# Minibinder substitutions against WDR4-like

The target was tRNA (guanine-N(7)-)-methyltransferase non-catalytic subunit WDR4-like, from Amniota.

Target sequence: DDGLFVFDCINAEKPTLGNQGQDGKQTDKGSDDILAFAFSPSGDYFALTDDNKRLILFRTKPSWECVSIRCVTRRCTSLIITAAEDKILVADKSGDVYSYSITEPQADGKLELGHLSLLLDVALSPDDRYILTADRDEKIRVSLAKAPYYIVSFCLGHREFVSKIFVIPNCPDLLLSASGDSTLRLWEYKSGEEVYCCHLSSICGTETAKTDQ

Starting binder: MRRVEPSELEEAVREVLGQAGDGVDEAIFEEAFPSLLAFFEKMDNDPEYQALHAEMEARRRAAQ

Here is the predicted structure of the unmutated complex.
Amino acid sequence: DDGLFVFDCINAEKPTLGNQGQDGKQTDKGSDDILAFAFSPSGDYFALTDDNKRLILFRTKPSWECVSIRCVTRRCTSLIITAAEDKILVADKSGDVYSYSITEPQADGKLELGHLSLLLDVALSPDDRYILTADRDEKIRVSLAKAPYYIVSFCLGHREFVSKIFVIPNCPDLLLSASGDSTLRLWEYKSGEEVYCCHLSSICGTETAKTDQ
Amino acid sequence: MRRVEPSELEEAVREVLGQAGDGVDEAIFEEAFPSLLAFFEKMDNDPEYQALHAEMEARRRAAQ
């Protein structure tokens, strides 16, 4: 028992897609590339999605085992597991966020937030109160997790698609973002206030930023 | 010219995280950095990301 766990994604069961993709012959070839993955905050769970629209949930303790393989509607761009460790949030290219139960690991996904622009990343506040989404249209949206159609704020300032967002664990009101505009920015996301901007093409790109907290 | 050097990105990420205050440490950097590096490497060389950039520019011109 050396702590190595191997899962053969190529030979793993492919879930039945009961309401889509009925052409059979054209859909027999897919990549098994992993598109997104995350550990739960405790490390007890690990989830990944792949290019075959599979969501695969693993339990890591007492030893690694596959708990379920479920189907997602569209290719995932990012996923995250809630601090409560009861749900997996999946952001996809259709601009939707779905939740998938961990406690009912065979349950279908539930649409939490829809009709957004193409989502490139999703994050949660550490207390599970806020869902943060980054999209192609330069926006970071902050929504209430319990009522995701309610907008708490937008973090606006990026000049290109926003592809990565990261809530800072020890400073839970702060968000780091990265964009195709070649900047990294720091935000107080509940208010939408930009705290700092660093330009990757310039050593001095941060000289105008201030932090007065 | 568009290639992001890993050391340049590391410096920038540490600079930004440093603005977040005393709660940020090496473990937080190690959590954030790999995905940021992967993104910036794709931005320079991935046609899908280049297409996103071109689409954004076209929308911006059309809105003028």

All structures and binding outcomes here were predicted by computer, and none was measured.

## 1. I28L

The predicted affinity conferred by I28L roughly equalled that of the reference, initially the starting binder, so the substitution was not kept. In helix 2, I28 lay against target F166, P169 and N170. Leucine traded N170 for I168, suggesting that this largely nonpolar patch accepted either shape.

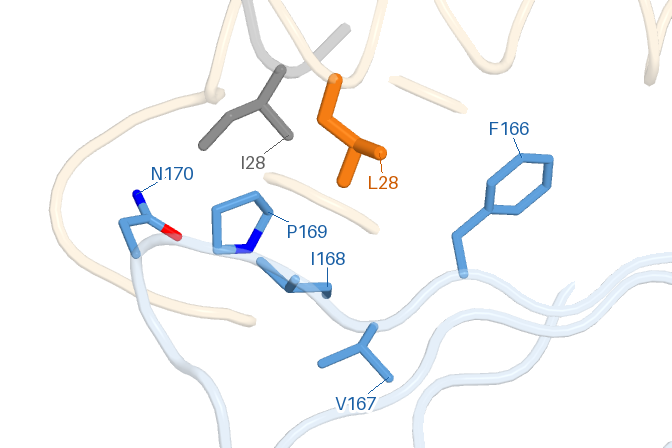
I28L beside target F166, I168, P169 and N170, with the old side chain gray, the new one orange and target residues blue. Only one of the repeated predictions is pictured each time, with dashes for its possible hydrogen bonds; some don't hold up in repeat predictions, and the text doesn't count them.

## 2. L9D

Against the target, L9D made for a worse predicted binder and was dropped. L9, in helix 1, had rested on target L200, whereas aspartate hydrogen-bonded to target S202. The new bond apparently did not repay the lost hydrophobic contact.

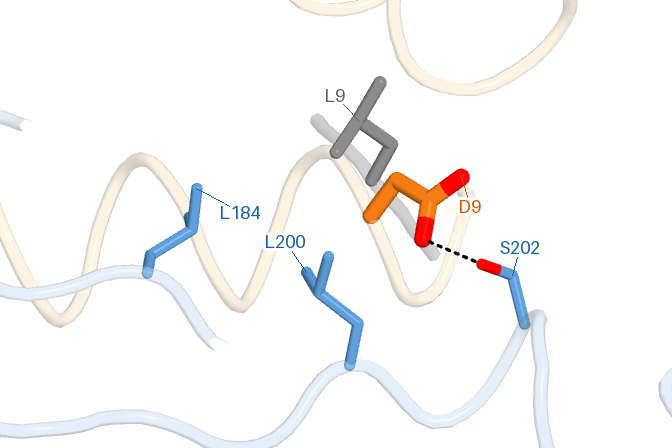
L9D with target L184, L200 and S202.

## 3. Q19P/L52N

Carrying Q19P/L52N, the binder formed a weaker modelled interaction than the reference, which stayed in place. P19 kept the glutamine's contact with target Y196 and added L186 and V195, but proline may have strained helix 1. In helix 3, N52 only grazed target R136 and F161, which leucine had covered. Either change could have been responsible.

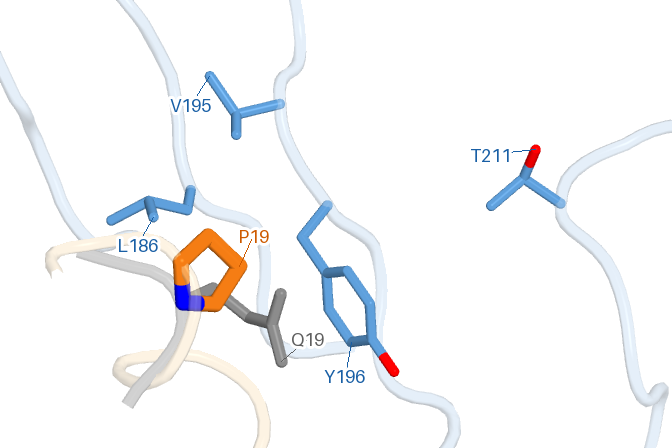
Q19P with target L186, V195 and Y196.

## 4. F39E/M56F

For the F39E/M56F variant, predicted affinity rose, and it became the reference. In helix 2, F39 had spanned target F161, S163, K164, A178 and S179, while glutamate reached only S163, with a hydrogen bond. In helix 3, M56 had met target D137, E138 and E160. Phenylalanine gave up D137 and added R159 and F161.

Binder M43 also picked up target F161 and S179, while binder R59 and R60 lost salt bridges to target D137 and E138. The aromatic ring at 56 plausibly helped, but neither substitution was tested alone.

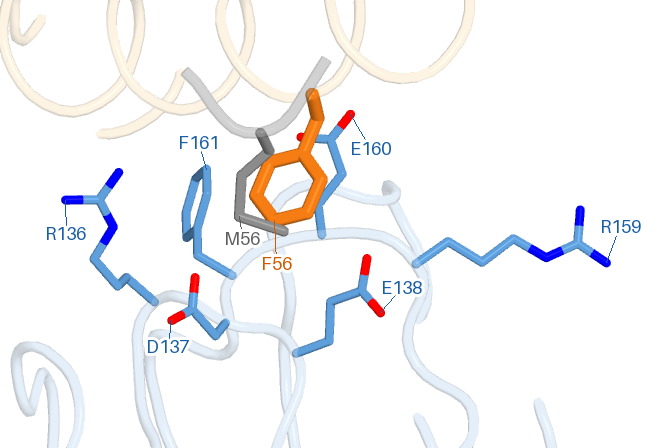
M56F among target R136, D137, E138, R159, E160 and F161.

## 5. L36P/F56R

Once L36P/F56R was introduced, the computed interaction weakened sharply, and the pair was discarded. L36 had touched target K164 and L176, and F56 the patch around target F161, but the variant could not be placed reliably on the target. Proline probably disrupted helix 2, and arginine removed an aromatic contact, although the two effects could not be separated.

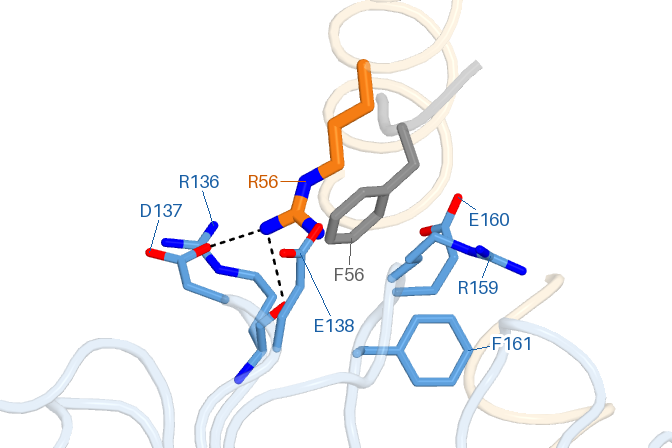
F56R with target R136, D137, E138, R159, E160 and F161.

## 6. E31Q

The affinity expected from E31Q was about that of the reference, which was retained. E31, in helix 2, had only skimmed target F166 and P169, and glutamine settled more closely on F166. The negative charge seemed dispensable beside these nonpolar residues.

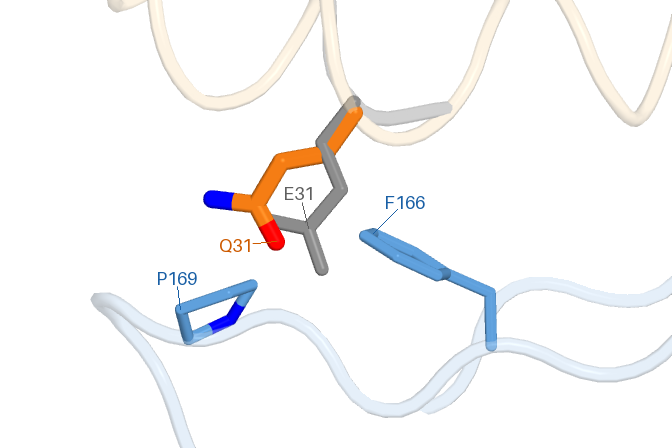
E31Q next to target F166 and P169.

## 7. A20R/Y49F

A20R/Y49F made for a far worse binder in the predictions and was not carried forward. A20 had sat just within reach of target I168, C171, L174 and L186, where arginine found no stable contact. F49, in helix 3, kept the tyrosine's contacts with target F161 and S163.

The binder shifted, with its E15 leaving target Y196 and its V16 leaving target L176. A long, charged side chain facing a hydrophobic patch was the likelier cause, though it was not isolated.

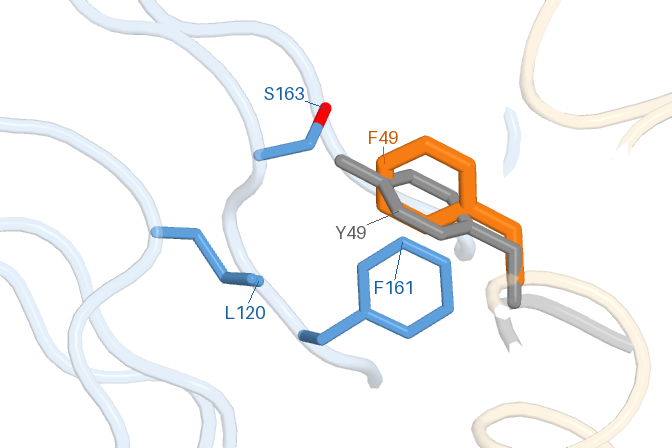
Y49F with target L120, F161 and S163.

## 8. F40S/F56I

With F40S/F56I, the predicted interaction was much weaker than that of the reference, and both substitutions were dropped. F40, in helix 2, had covered target A178, L184 and L200, but serine held none of them. I56 kept target E160 and F161 while losing E138 and R159. Shrinking both aromatic residues presumably left too little surface buried, with the share of each unknown.

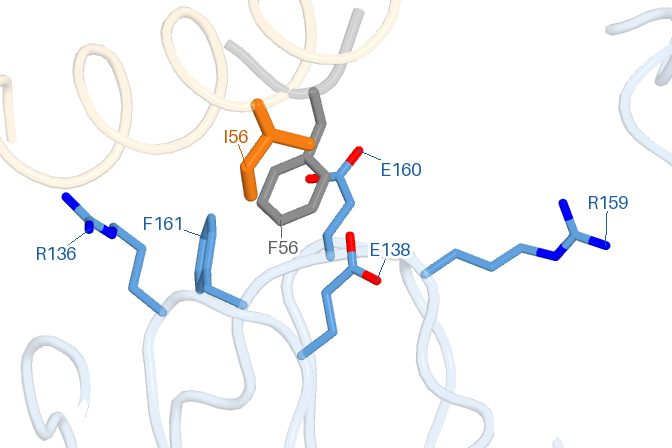
F56I with target R136, E138, R159, E160 and F161.

## 9. A12L

For A12L, computed affinity fell relative to the reference, so alanine stayed. The leucine in helix 1 kept the contact with target L200 and added C198. However, binder V4 lost target L200, and binder L17 and L36 lost target L176. The extra bulk may have nudged the helices out of their fit.

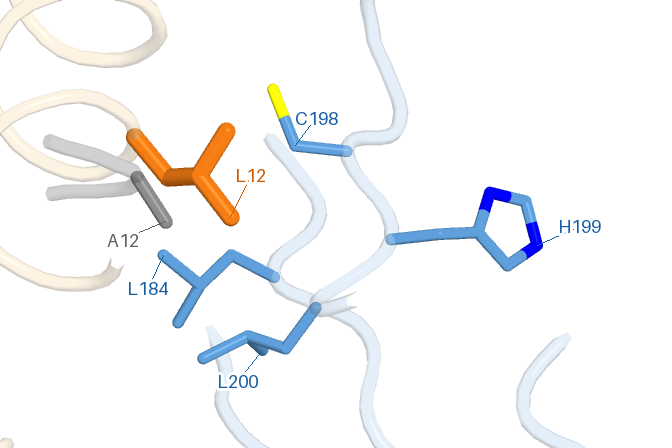
A12L near target L184, C198, H199 and L200.

## 10. E39I

Once E39I was introduced, the modelled interaction strengthened, and this variant became the reference. Isoleucine gave up the hydrogen bond to target S163 but lay against both S163 and K164. Binder M43 also gained target S163, and binder Y49 moved from it to target L120. Despite the nearby lysine, the site seemed to prefer nonpolar contact to an acid that was costly to strip of water.

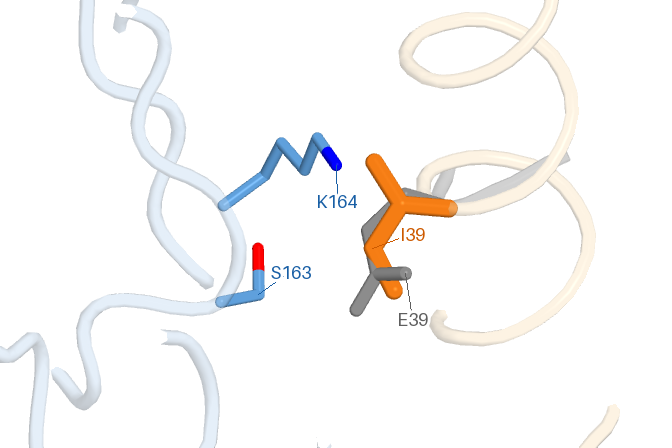
E39I against target S163 and K164.

## 11. S35V/A63R

The predicted affinity conferred by S35V/A63R trailed that of the reference, and the pair was set aside. In helix 2, valine firmed up the serine's faint contact with target K164, but binder L36 lost that residue. Position 63 had no lasting target contact in either form, although binder R60 lost its salt bridge to target E160. These indirect losses may have mattered, but neither could be traced to one substitution.

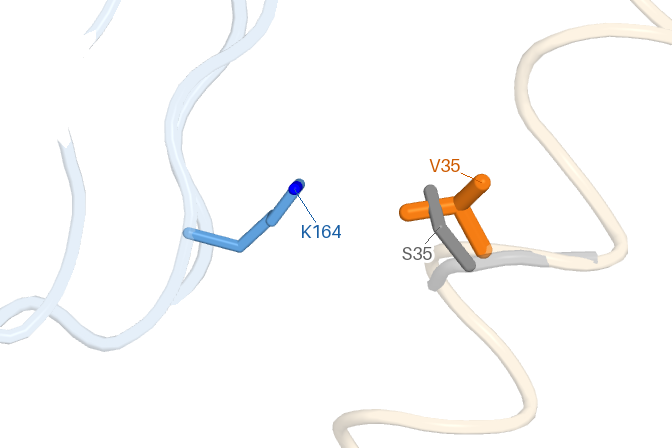
S35V beside target K164.

## 12. E5A/L36V

Against the target, E5A/L36V made for an essentially unchanged predicted binder and was not adopted. In the N-terminal loop, E5 had been clear of the target, and alanine just brushed its I203. V36 left target K164 and made only light contact with target L176 and L184. Position 36 thus appeared to tolerate a smaller hydrophobic residue.

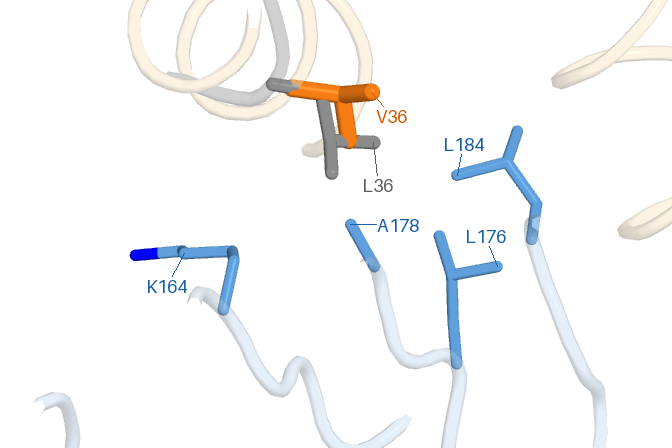
L36V with target K164, L176, A178 and L184.

## 13. E31D/E48F

Carrying E31D/E48F, the binder formed a computed interaction that about matched that of the reference, which remained. D31 still met target F166. In helix 3, the salt bridge from E48 to target K93 gave way to a phenylalanine lying against target K93, L118 and L120. Nonpolar contact may have compensated for the lost charge pair.

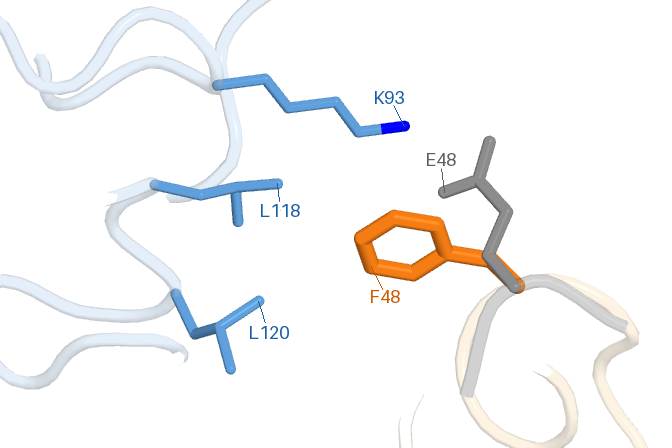
E48F with target K93, L118 and L120.

## 14. R2E/E55M

For the R2E/E55M variant, expected affinity stayed about level, and the reference was kept. Reversing the charge at loop position 2 merely exchanged a marginal contact with target S202 for one with S201. In helix 3, M55 lost the glutamate's salt bridge to target R136 and gained no partner, at little apparent cost.

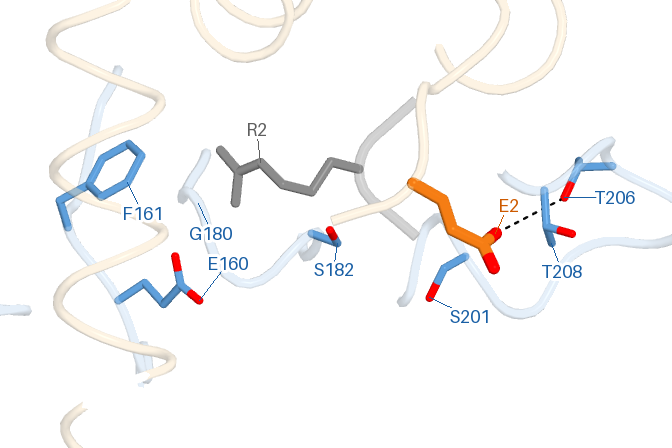
R2E with target E160, F161, G180, S182 and S201.

## 15. L17M/A20M

With L17M/A20M in place, the predicted interaction weakened, and the pair was dropped. M20 made fuller contact than alanine with target I168, L174 and L186. However, M17 lost the leucine's hold on target I168 and L176, and binder L36 also left L176. As in trial 7, a larger residue at 20 may have crowded helix 1, though L17M could itself have caused the loss.

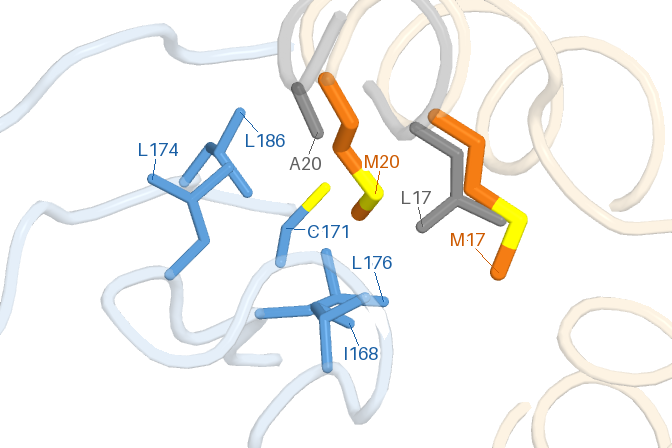
A20M and L17M with target I168, C171, L174, L176 and L186.

## 16. Q19E

The modelled affinity conferred by Q19E was on a par with that of the reference, so glutamine stayed. Both side chains rested on target Y196, suggesting that this contact depended more on their similar shape than on charge.

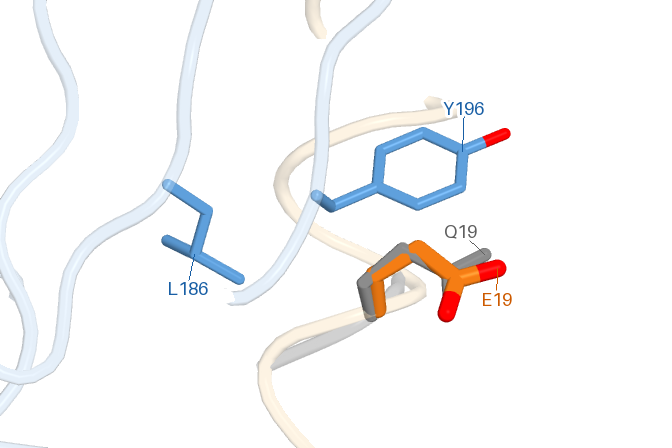
Q19E with target L186 and Y196.

## 17. E55T

E55T made for a binder predicted to be about as good as the reference, and it was not kept. Threonine lost the salt bridge to target R136 and formed no replacement contact. This single substitution supported the inference from trial 14 that the bridge contributed little.

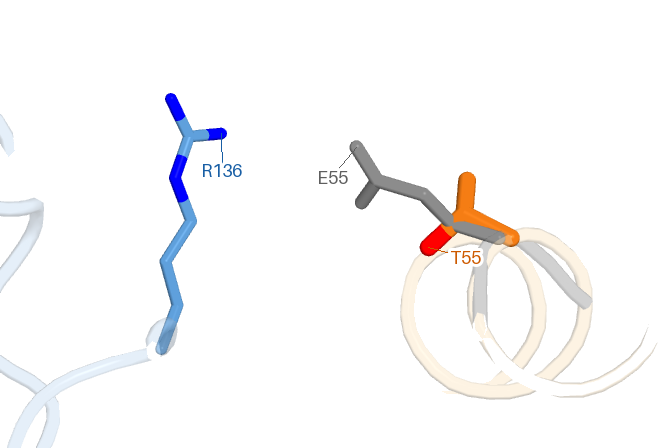
E55T near target R136.

## Final design

The best design came from trial 10 and differed from the start by F39I/M56F. Its predicted binding was far better than that of the starting binder, and its interface was modelled with confidence.

Final binder: MRRVEPSELEEAVREVLGQAGDGVDEAIFEEAFPSLLAIFEKMDNDPEYQALHAEFEARRRAAQ

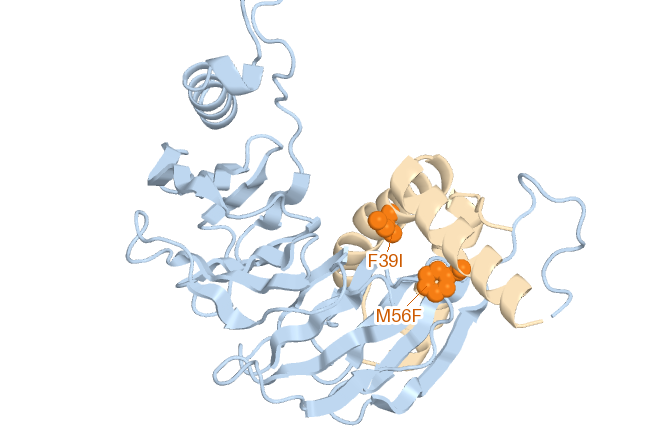
The final complex, with the target pale blue, the binder pale orange and the side chains of F39I/M56F as orange spheres.

## What the predictions favored

The predictions favored hydrophobic coverage of target L176, L184, L186 and L200, supplied by binder L9, V16, L17 and F40, with small alanines at binder positions 12 and 20. Binder E15 hydrogen-bonded to target Y196. Against target S163 and K164, binder position 39 did better with isoleucine than with glutamate. Binder M43, Y49, L52 and F56 surrounded target F161, although the evidence for F40, L52 and F56 came only from paired substitutions.

Binder position 28 accepted either isoleucine or leucine, and positions 19 and 31 accepted similar polar residues. The salt bridges from binder E48 and E55 appeared replaceable. The changes to avoid, on these predictions, were an acid at binder position 9 or 39 and added bulk at 12. With less certainty, so were larger residues at 20, prolines within the helices and loss of the aromatic rings at 40 and 56.